The binder covered a mostly helical face of bacteriohemerythrin, where a patch of small and aliphatic side chains lay among lysines, arginines and acidic residues, with a short loop at one edge.

Target sequence: MGMMWQESLAVGVPEIDNQHKELLSRFNKLLNACRQGKEKRELVRLLAFLDEYAVRHFQAEEIILMRCNYPEYAEHKKEHDRFADKLKALKVEITLDGVATRHVIETNKLVFAWWKDHVAKVDQKMGKYLKSHAVVPSHVDLFSRELREPGEREHGLAEGQPGRATV

Starting minibinder, 81 residues: SKEERLRELAEMKEEAKKKAKEAKKAGDDDALITVLFKIWMLLGPGESSKEVLKLVDDDADDEEIDKTIDKAFAELEKKVQ

Predicted structure:
């Protein structure tokens, strides 16, 4: 039985919520693959996803938290760093020992703990803070052309092209 | 030295191709996945690592696997230079 998305998990930031849905979807694929005896193939796919997820997701959250002066930014970032370290250690272990069933078990534990302890708790605390401070509607712009030139330089004439935004 | 690193990559490439071929012939999915995972770890993020991951899902033949491994190591060799 997989984990199901519940709207109570939404932090109210579409990009972050979509990334959480992606994580859940990929984790459920691993759980389903375990029932089919294909878990080692799906493990590698999940680990590759987690690498991309850690870059995209942590960057998105940390930018939002910095811009809104989130009081617990440093603690939130430390949890991101710990997850990245655990992921790296697991990948090294697989490189040394070869893909094995224990790595599937360890990955399941890592992702489940991350979901339970970070997504469902720490990110929810972030979401409540953002709602109380009316920050939610503008986070999508964080990944516009201005991400190439962070800071106050907004003389970057909007290069947002409607056709490119649909992709 | 650069020459030593390039020699190591060439040896790793041939060993990876040999192990992948043996694993596929034996029907040993775990061995094949392990070879592909090691290459993926060496490459880091990028287009070549995505191609290696496709082999994890696909029922690729030996020619496709060899070609993908060759591409991966060509990219690693460029980084040495």
């Amino acid at each position: 039985m997989g984990m199901m998305w519940q709207e109570s998990l939404a932090v109210g930031v579409p990009e972050i919520d979509n990334q959480h849905k992606e994580l859940l979807s990929r984790f459920n694929k691993l759980l389903n693959a375990c029932r089919q005896g294909k878990e080692k193939r799906e493990l590698v796919r999940l680990l590759a996803f987690l690498d991309e997820y850690a870059v995209r997701h942590f960057q998105a959250e940390e930018i939002i938290l910095m811009r809104c002066n989130y009081p617990e930014y440093a603690e939130h970032k430390k949890e991101h760093d710990r997850f990245a370290d655990k992921l790296k250690a697991l990948k090294v272990e697989i490189t040394l020992d070869g893909v094995a069933t224990r790595h599937v078990i360890e990955t399941n534990k890592l992702v489940f703990a991350w979901w339970k302890d970070h997504v469902a708790k720490v990110d929810q605390k972030m979401g409540k803070y953002l709602k109380s401070h009316a920050v939610v509607p503008s986070h999508v712009d964080l990944f516009s052309r201005e991400l190439r030139e962070p800071g106050e330089r907004e003389h970057g004439l909007a290069e947002g092209q409607p056709g490119r935004a649909t992709v | 030295s650069k020459e030593e690193r390039l020699r190591e990559l060439a040896e790793m490439k041939e060993e990876a191709k040999k192990k992948a071929k043996e694993a596929k012939k034996a029907g040993d999915d775990d061995a094949l996945i392990t070879v592909l995972f090691k290459i993926w770890m060496l490459l880091g993020p990028g287009e070549s690592s995505k191609e290696v991951l496709k082999l994890v899902d696909d029922d690729a033949d030996d020619e496709e696997i060899d070609k993908t491994i060759d591409k991966a190591f060509a990219e690693l060799e460029k980084k040495v230079q």

Each mutant was made from the best design so far, called the parent, and compared with it. All structures and outcomes were computed, and none was checked by experiment.

I33S came out far behind the parent in the prediction. Ile33, on the binder's second helix, had rested against target Lys40, Arg41 and Val99. With serine, the complex could not be modelled reliably, suggesting that the starting design depended on this nonpolar contact.

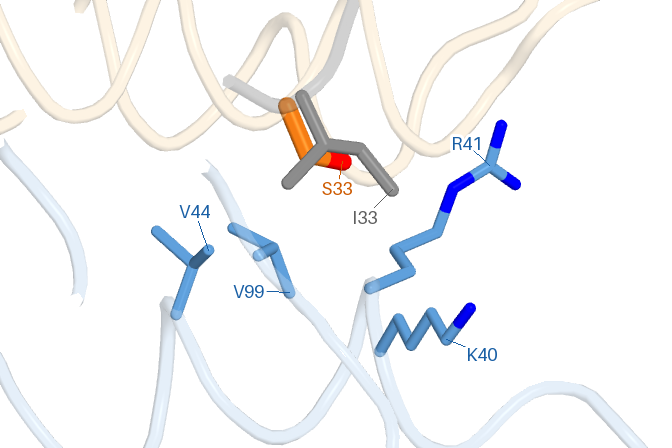
I33S near target Lys40, Arg41, Val44 and Val99, with the old side chain gray, the new one orange and target residues blue. In every panel, a dashed line is a polar contact in that particular model; the discussion ignores those that don't recur across predictions.

V56L outperformed the parent in silico and replaced it. On the third helix, leucine kept valine's backbone hydrogen bond to target Arg41 but not its packing there. Binder Leu53 shifted from target Ala48 to Val44, and binder Asp58 gained a salt bridge to Arg41, so the benefit may have been indirect.

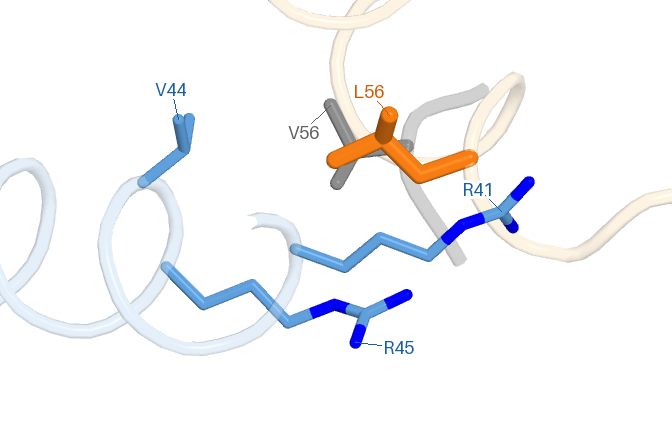
V56L beside target Arg41, Val44 and Arg45.

D29F underperformed in silico. On the second helix, a salt bridge to target Arg41 gave way to a ring lying against that arginine, apparently a poor exchange for the opposite charge.

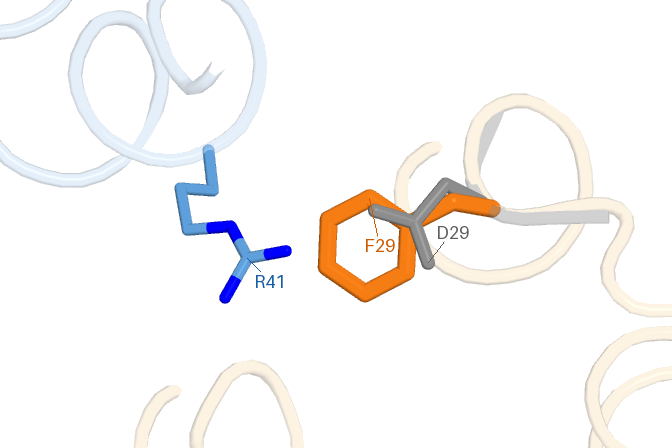
D29F with target Arg41.

The prediction put D29N+P45Y+L56I far behind. Asn29 only grazed target Arg41, Tyr45 in a binder loop reached target Glu52, and Ile56 traded the backbone hydrogen bond for packing on target Arg41 and Val44. Binder Asp58 also lost its salt bridge. Weaker pairing with Arg41 was a plausible cause, but no single mutation could be blamed.

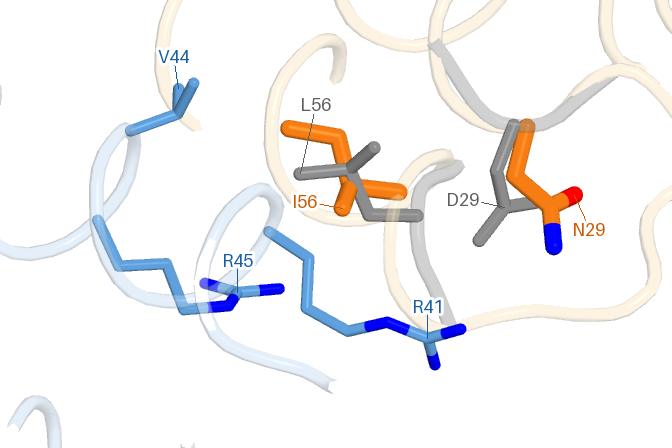
L56I and D29N near target Arg41, Val44 and Arg45.

W40Y came out far ahead in the prediction and became the parent. The tryptophan, on the second helix, had lain against target Leu47, Ala48, Asp51 and Lys91. Tyrosine kept the Ala48 contact and hydrogen-bonded to Asp51, while binder Ile33 gained target Val44 and binder Pro45 settled against Asp51. A smaller ring with a hydroxyl probably suited this boundary between nonpolar and acidic surface.

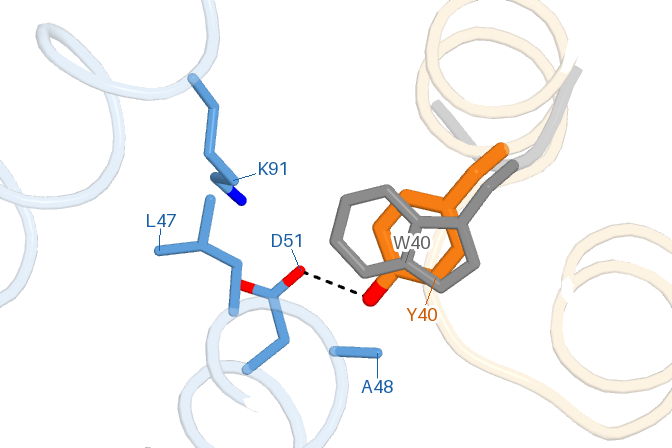
W40Y among target Leu47, Ala48, Asp51 and Lys91.

I33S, tried on this new parent, came out about level in silico and was not kept. Serine lost target Val44 but still touched Lys40 and Val99, and it hydrogen-bonded to the backbone of Arg41. Binder Leu56 now leaned on target Arg41, Val44 and Arg45. With Leu56 and Tyr40 present, the binder seemed less dependent on isoleucine: the same mutation behaved differently in a different background.

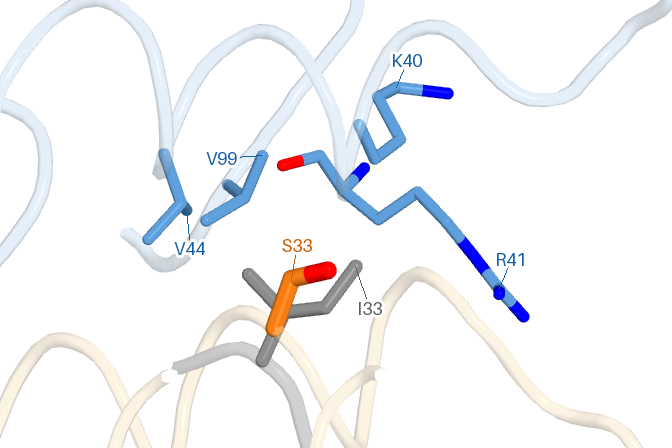
I33S beside target Lys40, Arg41, Val44 and Val99.

I33N underperformed by a wide margin in silico. Asparagine retained target Arg41 and Val99 but lost Lys40 and Val44, and binder Asp58 lost its salt bridge. It may have placed a polar group in this tight spot without the compensating hydrogen bond that serine found.

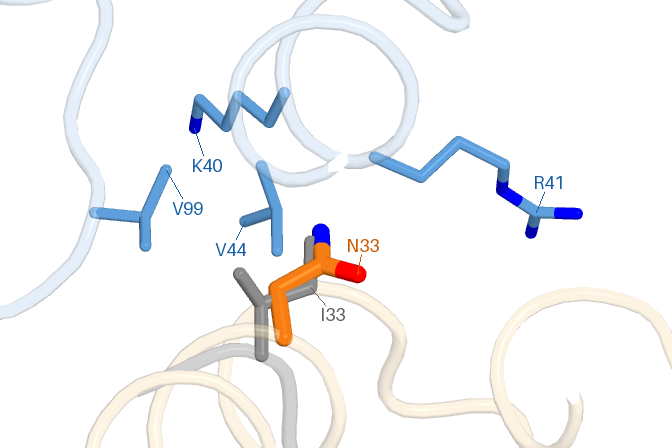
I33N near target Lys40, Arg41, Val44 and Val99.

L56A fell behind the parent in the prediction. The backbone hydrogen bond to target Arg41, which needs no particular side chain, survived, and the contacts offered no explanation for the loss.

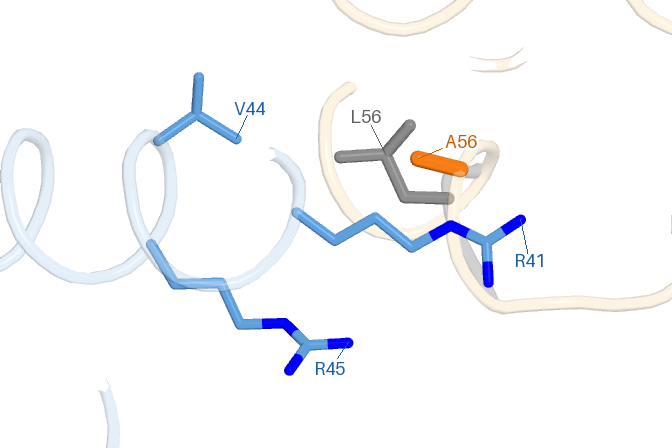
L56A with target Arg41, Val44 and Arg45.

K24L made no appreciable difference in silico. Neither residue at this first-helix position held on to the target. Elsewhere, binder Leu56 gained contacts with target Arg41 and Arg45, and binder Asp58 lost its salt bridge.

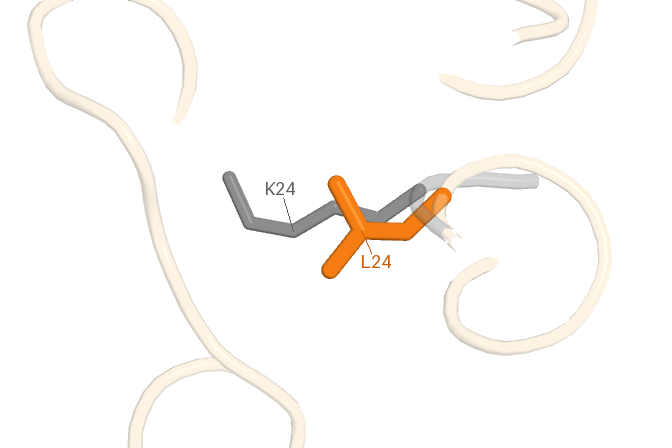
K24L, with no target residue close enough to draw.

With F37M, the mutant came out behind in the prediction. Phe37, midway along the second helix, had nestled among target Val44, Leu47, Lys91, Ile94 and Thr95. Methionine lost Leu47 and Thr95, and binder Thr34 lost its hydrogen bond to the backbone of target Val99. A slim, flexible chain probably filled this site less well than a ring.

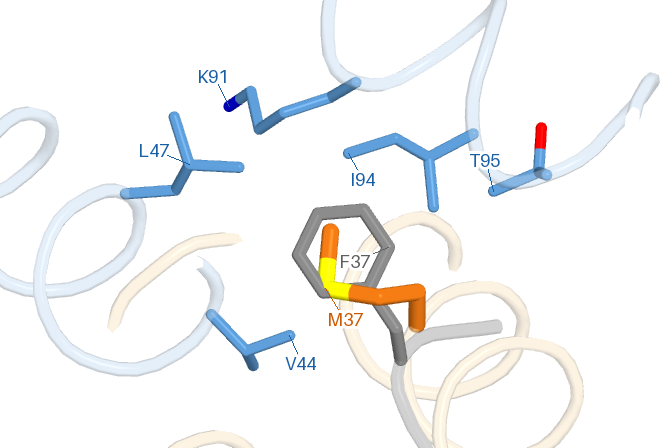
F37M among target Val44, Leu47, Lys91, Ile94 and Thr95.

M41E roughly tied with the parent in silico. Glutamate preserved this second-helix position's packing against target Lys91 and Thr95 and added a salt bridge to Lys91. It also sat near target Asp51, so attraction and repulsion may have cancelled.

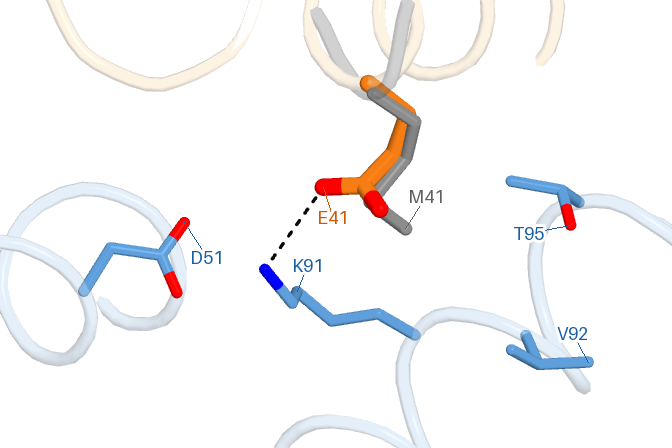
M41E near target Asp51, Lys91, Val92 and Thr95.

D29E+P45I+L53F also left the prediction about where it was. Glu29 kept the salt bridge to target Arg41, and Ile45 extended the loop's contact from target Asp51 to Glu52. Phe53, on the third helix, stayed on target Val44 and added a backbone hydrogen bond to Arg45, while binder Asp58 lost its salt bridge. The combination was tolerated, though individual effects could have offset one another.

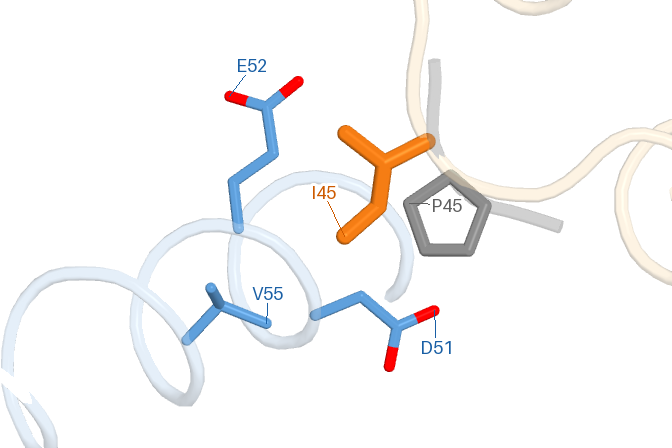
P45I beside target Asp51, Glu52 and Val55.

In silico, Y40K underperformed heavily. Lysine still touched target Ala48 and replaced the hydrogen bond to Asp51 with a salt bridge. Charge pairing evidently did not substitute for tyrosine, perhaps because a rigid ring fitted the surface better.

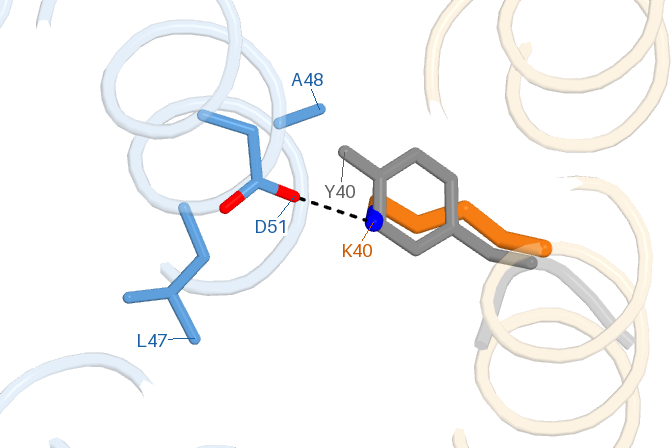
Y40K near target Leu47, Ala48 and Asp51.

F37K landed far behind in the prediction. No dependable bound arrangement emerged, so the new contacts could not be read. Putting a charge where the ring had met target Val44, Leu47 and Ile94, close to positive Lys91, was probably costly.

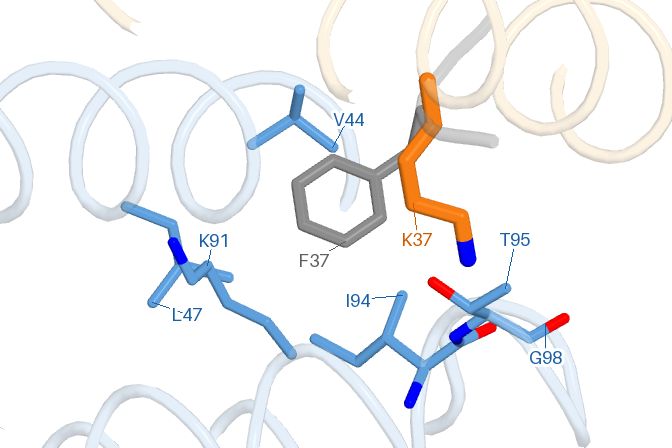
F37K with target Val44, Leu47, Lys91, Ile94, Thr95 and Gly98.

For I33D, the result was a large underperformance in silico. Aspartate formed a salt bridge with target Arg41 but gave up Lys40, Val44 and Val99, and binder Asp58 lost its own bridge to Arg41. As with asparagine, a branched polar group seemed ill suited to the space beside the valines.

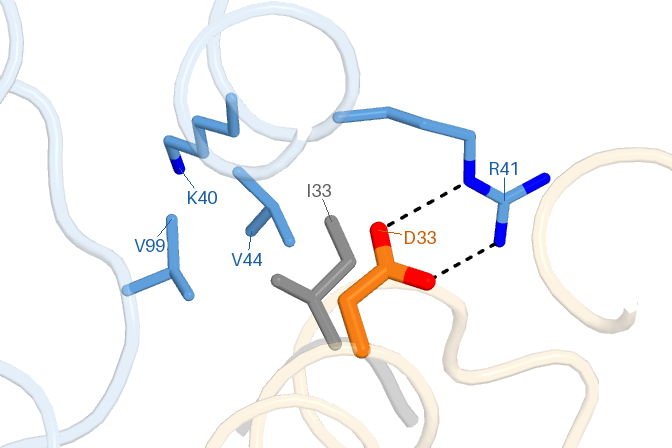
I33D among target Lys40, Arg41, Val44 and Val99.

L56M drew about even with the parent in the prediction. Methionine kept the backbone hydrogen bond to target Arg41 and touched Val44. Since valine and alanine had each fared worse than leucine, a longer nonpolar side chain appeared useful here.

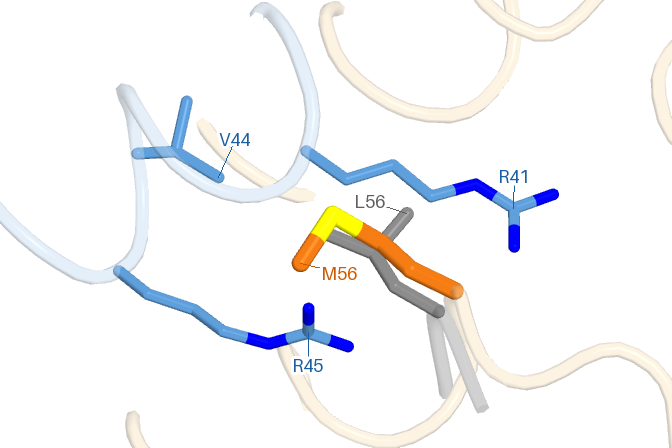
L56M beside target Arg41, Val44 and Arg45.

A20L neither gained nor lost much ground in silico. This first-helix position made no lasting target contact before or after, and the only addition was binder Leu56 touching target Arg45.

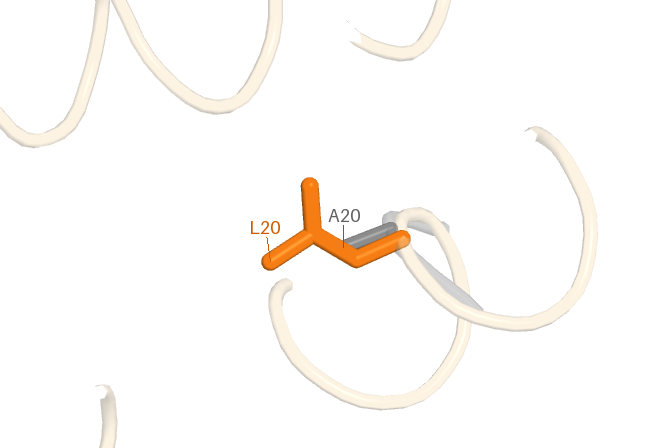
A20L, with no target residue within drawing range.

I33S+K38R+E64S outperformed the parent in silico and was carried forward. Ser33 again hydrogen-bonded to the backbone of target Arg41, and binder Leu56 again lay against target Arg41, Val44 and Arg45. On the second helix, Arg38 kept lysine's contact with target Thr95 and added hydrogen bonds to the backbone of Thr95 and Leu96. Ser64, on the fourth helix, stayed clear of the target, as glutamate had. Because I33S alone had been neutral on this parent, arginine's new bonds were the likeliest source of the gain, although K38R was never isolated.

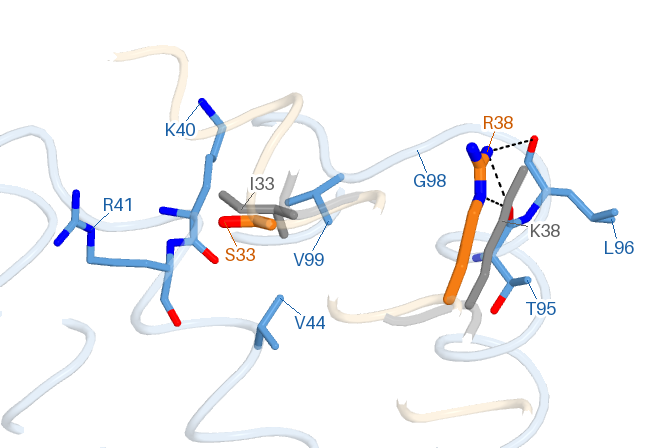
I33S and K38R near target Lys40, Arg41, Val44, Thr95, Leu96, Gly98 and Val99.

That mutant was the best design overall. Carrying I33S+K38R+W40Y+V56L+E64S, it came out far ahead of the start in the prediction, with a confidently modelled interface.

Final sequence: SKEERLRELAEMKEEAKKKAKEAKKAGDDDALSTVLFRIYMLLGPGESSKEVLKLLDDDADDESIDKTIDKAFAELEKKVQ

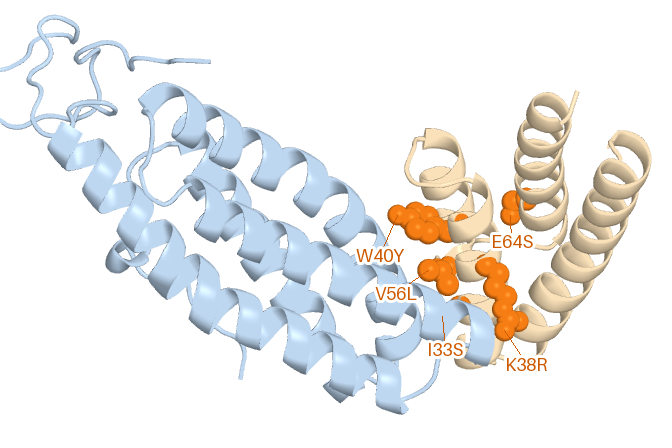
The final complex, with the target pale blue, the binder pale orange and side chains that differ from the start as orange spheres.

The predictions favored an interface carried by the binder's second helix and supported by its third. At binder position 37 they preferred phenylalanine, set among target Val44, Leu47, Lys91 and Ile94. At position 40 they preferred tyrosine, covering target Ala48 and hydrogen-bonding to Asp51. Position 56 did best with leucine or methionine near target Arg41 and Val44. Position 33 accepted isoleucine, or serine once Leu56 and Tyr40 were in place.

Around this center, the predictions favored an acid at binder position 29 facing target Arg41 and, more tentatively, arginine at position 38 reaching the backbone of target Thr95 and Leu96. The best design also paired its Asp30, Asp57 and Asp58 with the target's basic residues, though these positions were never varied. The choices to avoid were methionine or lysine at 37, lysine or tryptophan at 40, asparagine or aspartate at 33, short side chains at 56, and phenylalanine at 29. A new salt bridge was not enough to improve predicted binding at positions 33, 40 or 41, where fit to the surface appeared to matter as well as charge.